Side-chain replacements in a nanobody against a carrier domain

The target is the carrier domain of a polyketide synthase-nonribosomal peptide synthetase from Aspergillus clavatus.

Target sequence: SSSADIYDIISDAFVTKLKTSLQVEGDRPIVDLTADTLGIDSLVAVDIRSWFIKELQVEIPVLKILSGATVGEMVTQAQELL

Starting nanobody, numbered sequentially along the chain: AVQLQASGGGFVQPGGSLRLSCAASGFTVSTATVGWFRQAPGKEREFVSYILGGSGKAYYADSVKGRFTISRDNSKNTVYLQMNSLRAEDTATYYCAKPRRIIGGERPDGYDYWGQGTQVTVSS

Here is the predicted structure of the unmutated complex.
């Protein structure tokens, strides 16, 4: 597997988690959207941080999640911390 | 409880086809990676294919690329491996597996839940 394969694995799982958590329907692409645009509040951000710790054993702080990174940028950051 | 049950193996001539099924329970195949691995006698378990839960994007070992296709049917909570152009070296016990975490990858030790195997024998 390449570095791009790892990005795809993390991205696919994180997008699935977010769509479930935020009840986003259909195939709407969210990779380029920010937490603010998706309506992610601090409680959801804590859940996202916990998810990254559980699934990848990396931490993305709640303040970073809420600070304007896109979904795709959060995935790249998580991959860099592996 | 997470369970996977592989089935559909059998005897087939070289050049033939088989479709394996991996029936899943305790999780939804549209939310998790499922991988296929195989093990021939005296060999270590080797990667065949995996499919991502969300997108359904598929990955293949070089030795099967172009001949095998992984797919799923969400309504039956089942993952399939369509094996075409079978060769003697494809003879093995085939297993499906799921990782506990999101990164399973191509290594068997990235997977935690394993089904019983199904035997595929390619012989003239």
């Amino acid at each position: 597997s390449s570095s791009a394969d790892i990005y795809d694995i993390i991205s696919d799982a994180f997008v699935t988690k977010l769509k479930t958590s935020l009840q986003v329907e259909g195939d709407r692409p969210i990779v380029d959207l920010t937490a603010d645009t998706l309506g992610i509040d601090s409680l959801v951000a804590v859940d996202i941080r916990s998810w990254f710790i559980k699934e990848l054993q990396v931490e993305i702080p709640v303040l970073k999640i809420l600070s304007g990174a896109t979904v795709g940028e959060m995935v790249t950051q998580a991959q860099e911390l592996l | 409880a997470v369970q996977l049950q592989a089935s559909g193996g059998g005897f087939v001539q070289p050049g033939g086809s088989l479709r394996l099924s991996c029936a899943a329970s305790g999780f939804t195949v549209s939310t998790a990676t499922v991988g296929w691995f195989r093990q021939a006698p005296g060999k270590e378990r080797e990667f065949v294919s995996y499919i991502l839960g969300g997108s359904g994007k598929a990955y293949y070992a070089d030795s099967v690329k172009g001949r095998f296709t992984i797919s799923r049917d969400n309504s039956k909570n089942t993952v399939y491996l369509q094996m075409n152009s079978l060769r003697a070296e494809d003879t093995a016990t085939y297993y499906c597996a799921k990782p506990r975490r999101i990164i399973g990858g191509e290594r068997p030790d990235g997977y935690d839940y394993w089904g019983q195997g199904t035997q595929v024998t390619v012989s003239s």

All structures and binding outcomes here are computed predictions, not measurements.

1. Problem: Is the binder's double replacement Y50I and G54F predicted to be beneficial, detrimental or neutral? Solution: Detrimental. In the starting CDR2 loop, Y50 rests against target I9 and the G54 backbone hydrogen-bonds to target D12. The mutant cannot be placed reliably on the target, and neither replacement can be blamed separately.

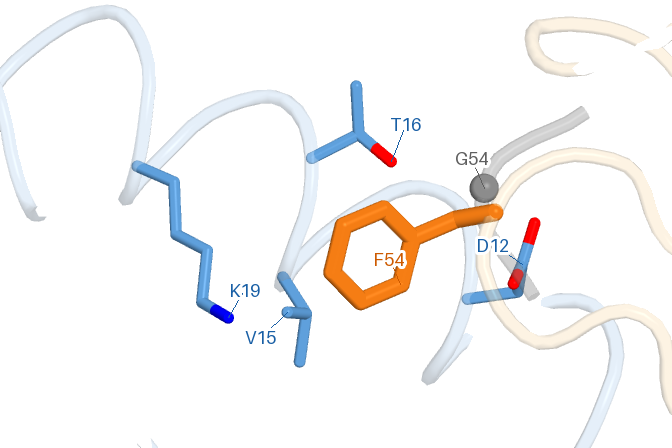
G54F near target D12, V15, T16 and K19, with the old side chain gray, the new one orange and target residues blue. Throughout, dashed lines are the polar contacts of just the one model drawn; the discussion ignores those that don't recur across predictions.

2. Problem: Does G54Y alone sacrifice predicted binding strength? Solution: Yes, strength is sacrificed. Glycine's backbone bonds to target D12, whereas the tyrosine mutant has no dependable binding geometry. A ring may crowd this turn or disfavor a backbone shape that glycine allows.

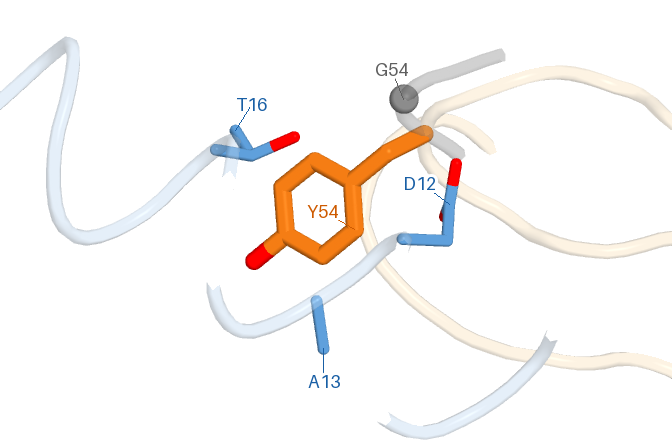
G54Y beside target D12, A13 and T16.

3. Problem: Does G53F with R100K help or hurt modelled binding? Solution: It hurts greatly. Binder G53 in CDR2 only grazes target D12, as R100 in CDR3 does target E55. The mutant's placement is uncertain. Phenylalanine may lack room, but its effect is not isolated.

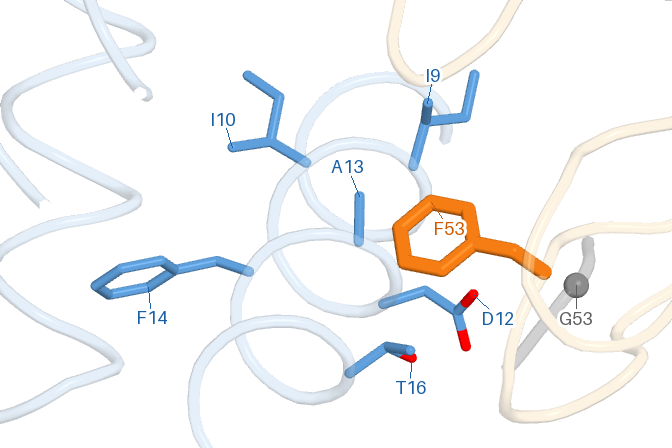
G53F laid onto the earlier design's pose, near target I9, D12, A13 and T16.

4. Problem: What is the expected affinity change for S55Y with R100Y? Solution: A large decrease. Binder S55 hydrogen-bonds to target D12 through both backbone and side chain, while R100 skims target E55. No convincing complex emerges. Tyrosine is probably too long to reproduce serine's bonding, though either replacement could be responsible.

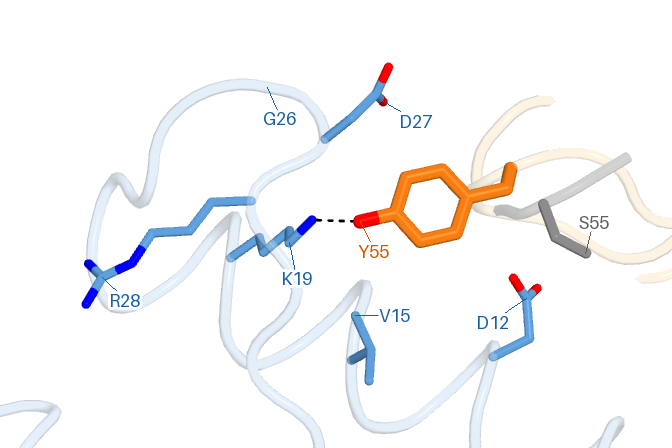
S55Y with target D12, V15, K19 and D27.

5. Problem: Which label fits the prediction for I102N: beneficial, detrimental or neutral? Solution: Strongly detrimental. In CDR3, I102 nestles among target A13, W51, E55 and L56, with a backbone hydrogen bond to E55. The mutant finds no clear placement, suggesting that a polar amide suits this largely hydrophobic patch poorly.

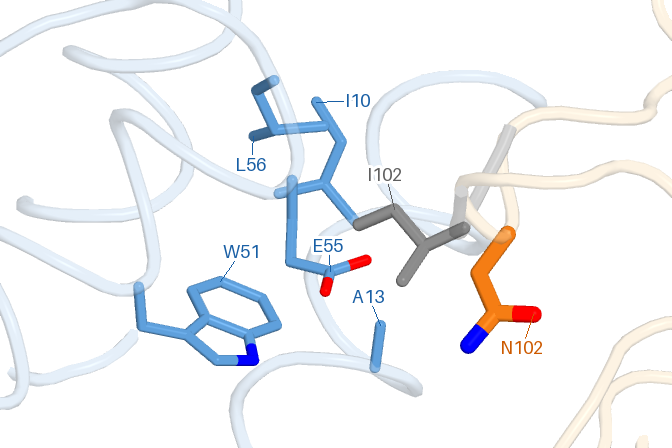
I102N among target I10, A13, W51, E55 and L56.

6. Problem: Does L52F cost predicted binding strength? Solution: Yes, a great deal. In CDR2, L52 lies against target D8, I9 and D12 along a helix. With phenylalanine, the binding mode is unresolved. Both side chains are hydrophobic, so size or shape is the likely difficulty.

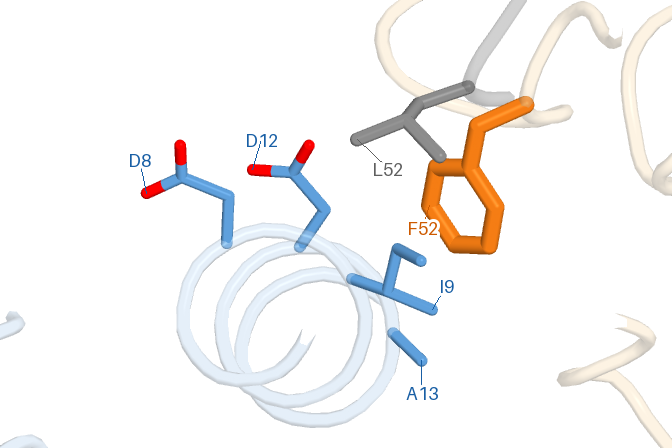
L52F beside target D8, I9, D12 and A13.

7. Problem: Is R101N predicted to help or hurt? Solution: Neither, so the start remains the best design so far. The CDR3 arginine leans on target Q57, while asparagine only brushes E55 and Q57. Binder I103 gains contact with target L82, but binder L52, G54 and Y59 lose interactions with target D8, D12 and D5, respectively. These shifts may offset one another.

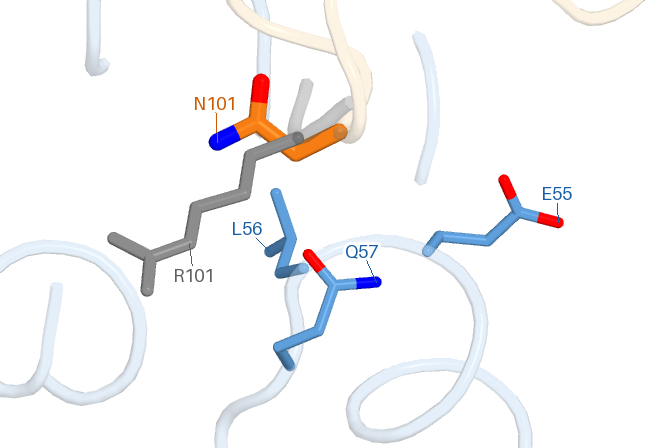
R101N near target E55, L56 and Q57, with the old binder laid onto the new pose.

8. Problem: What affinity change is expected from T33I with G110D? Solution: A large increase, and this becomes the best design so far. In CDR1, T33 has no stable contact, but isoleucine reaches target I9. Binder R101 also gains a hydrogen bond to target Q57. Position 110 in CDR3 makes no lasting contact either way. Added hydrophobic contact is a plausible cause, although G110D could contribute indirectly.

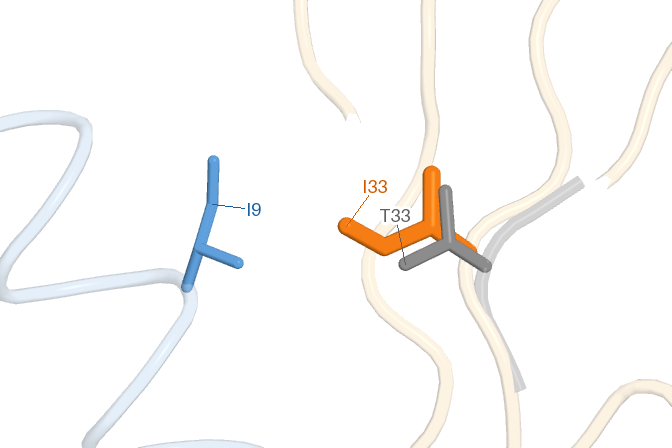
T33I beside target I9.

9. Problem: Is the computed effect of I102K beneficial, detrimental or neutral? Solution: Severely detrimental. Isoleucine's fit against target A13, W51, E55 and L56 gives way to an uncertain complex. Although E55 is acidic, burying a charge among its hydrophobic neighbors is probably costly, echoing the asparagine result.

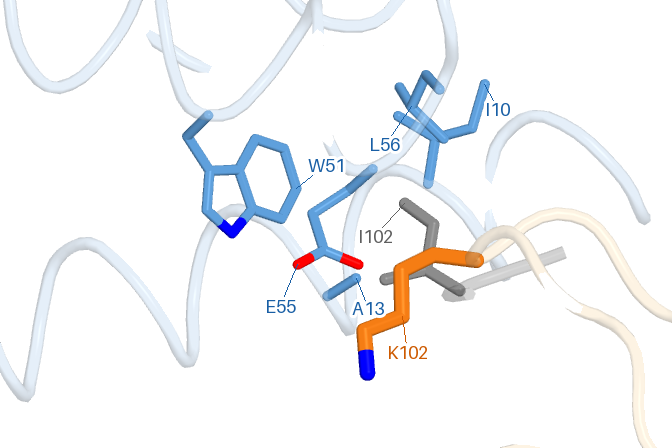
I102K among target I10, A13, W51, E55 and L56.

10. Problem: Does R107Y with D109E sacrifice modelled binding strength? Solution: Yes, it does. Neither original CDR3 residue contacts the target consistently. Afterward, Y107 just reaches target S1 and E109 still has no regular partner. The contacts do not explain the loss.

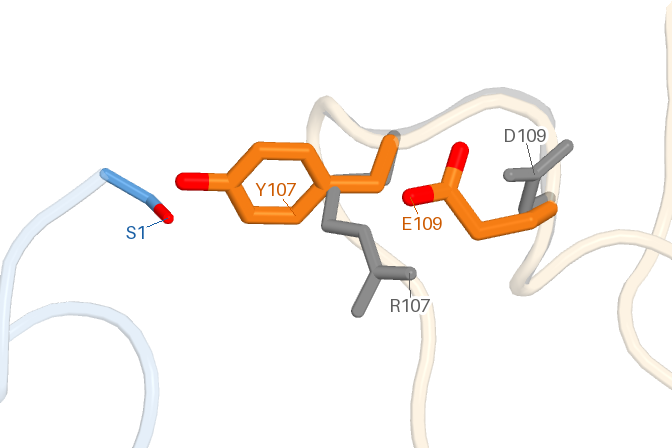
R107Y and D109E with target S1.

11. Problem: Does G53D help or hurt predicted binding? Solution: It hurts badly. Glycine sits lightly against target D12, and the mutant cannot be positioned with confidence. Charge repulsion is possible, but a simple lack of room would also fit the earlier mutant containing G53F.

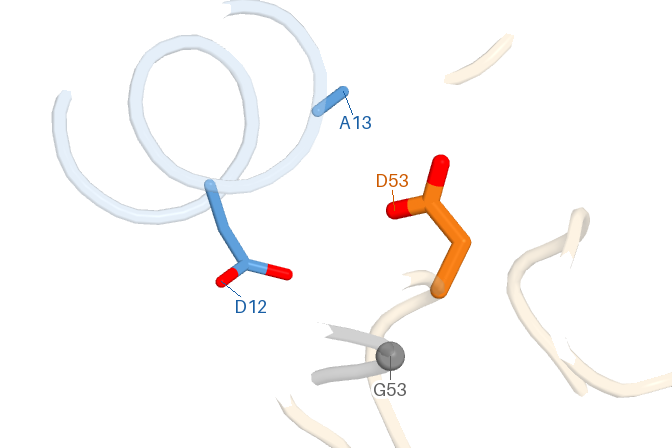
G53D beside target D12 and A13.

12. Problem: How is affinity expected to change with I33Y and R107S? Solution: It falls sharply. Binder Y33 still meets target I9, and position 107 remains without a steady partner. However, binder I102 loses its backbone bond to target E55, and I103 loses contact with target I10. The larger ring may displace CDR3, though an effect of R107S cannot be excluded.

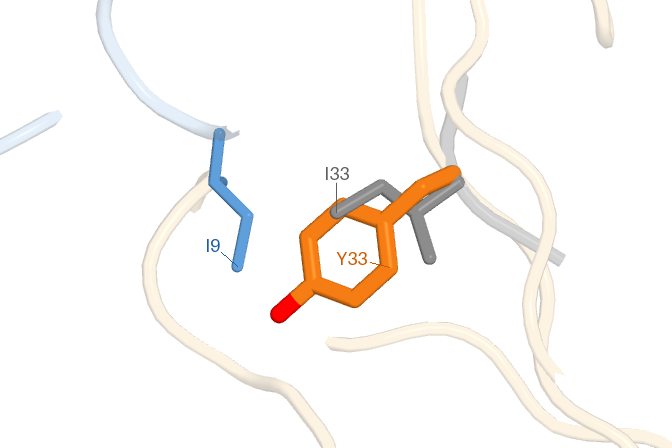
I33Y next to target I9.

13. Problem: Is G105L predicted to be beneficial, detrimental or neutral? Solution: Beneficial, and it joins the best design so far. The CDR3 glycine hardly reaches target I9, whereas leucine settles against it, plausibly burying more hydrophobic surface. Binder T31 gains contact with target T16, and Y59 with target I9. In exchange, binder I33 leaves I9, and target D8 loses its contact with L52 and its hydrogen bond with Y59.

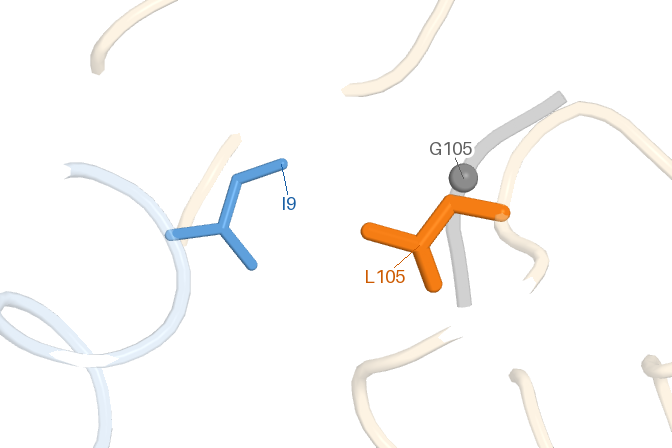
G105L near target I9, with the old binder laid onto the new pose.

14. Problem: Does R101K give up computed binding strength? Solution: Yes, by a wide margin. Arginine now rests against target E55 and Q57, while lysine only skims K54, E55 and Q57. Keeping the charge is apparently insufficient. Yet asparagine's light contacts are tolerated in the starting design, so looser contact alone does not explain this loss.

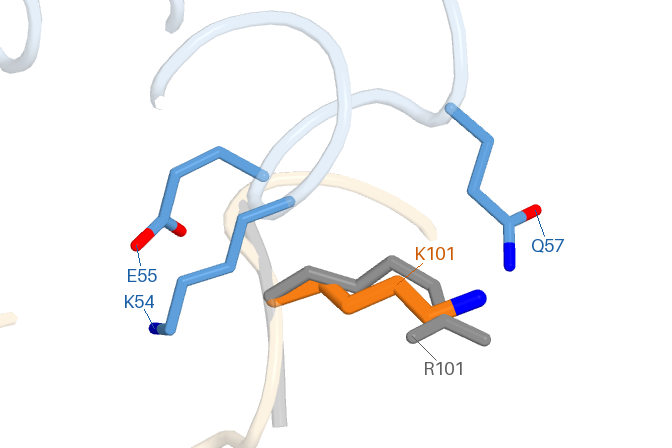
R101K with target K54, E55 and Q57.

15. Problem: Should Y50K be expected to help or hurt? Solution: It hurts greatly. Tyrosine lies against target I9, but lysine makes only glancing contact with S1 and I9, and binder L105 loses its hold on I9 too. A charge probably disrupts this hydrophobic cluster.

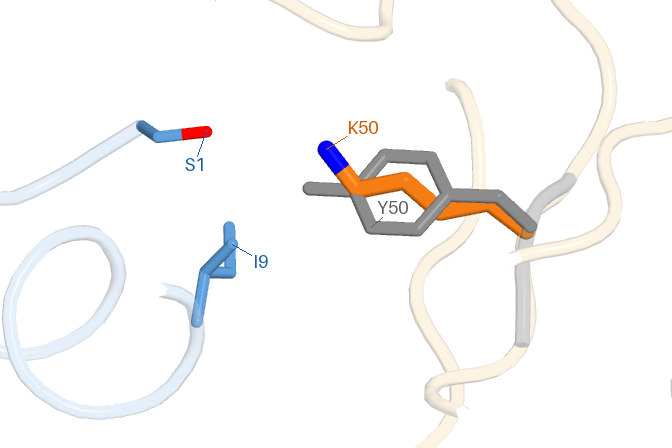
Y50K near target S1 and I9.

16. Problem: What is the expected affinity change for D109E alone? Solution: None to speak of, and it is not kept. Neither acid engages the target steadily, though binder I103 loses contact with target L56. This points toward R107Y as the liability in mutant 10, although the surrounding design differs.

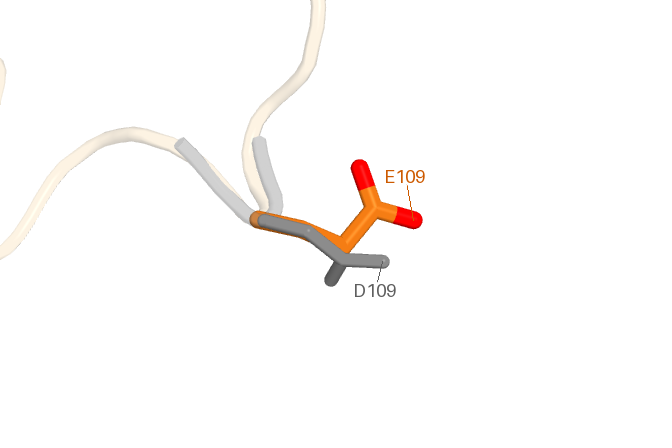
D109E, with no target residue close enough to be drawn.

The best design overall carries T33I, G105L and G110D, and its predicted binding ranks far above that of the start.

Final sequence: AVQLQASGGGFVQPGGSLRLSCAASGFTVSTAIVGWFRQAPGKEREFVSYILGGSGKAYYADSVKGRFTISRDNSKNTVYLQMNSLRAEDTATYYCAKPRRIIGLERPDDYDYWGQGTQVTVSS

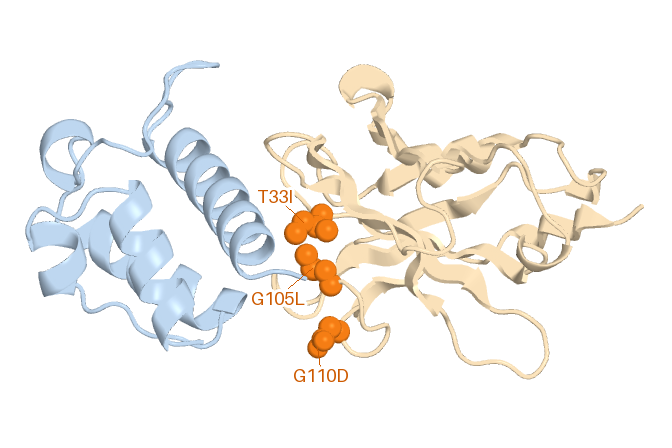
The final complex, with the target pale blue, the binder pale orange and side chains that differ from the start as orange spheres.

The predictions favor hydrophobic cover at two sites. Binder Y50, L52, Y59 and L105 surround target I9. Binder I102 fits against target I10, A13, W51 and L56 and bonds to E55 through its backbone, while neighboring I103 also meets L56. Isoleucine at binder position 33 is favored together with D110, although neither holds a steady contact in the final complex.

Around these sites, the favored design keeps small residues at binder positions 53 to 55, with G54 and S55 hydrogen-bonding to target D12. Binder K57 forms a salt bridge with target D8, T31 meets target T16, and R101 lies along target E55 and Q57. In the binder, the predictions argue against polar or charged residues at 102, lysine at 50 or 101, aspartate at 53, and aromatic rings at 52 or 54. Rings at 33, 53, 55, 100 and 107 are also suspect, but only on the evidence of double mutants.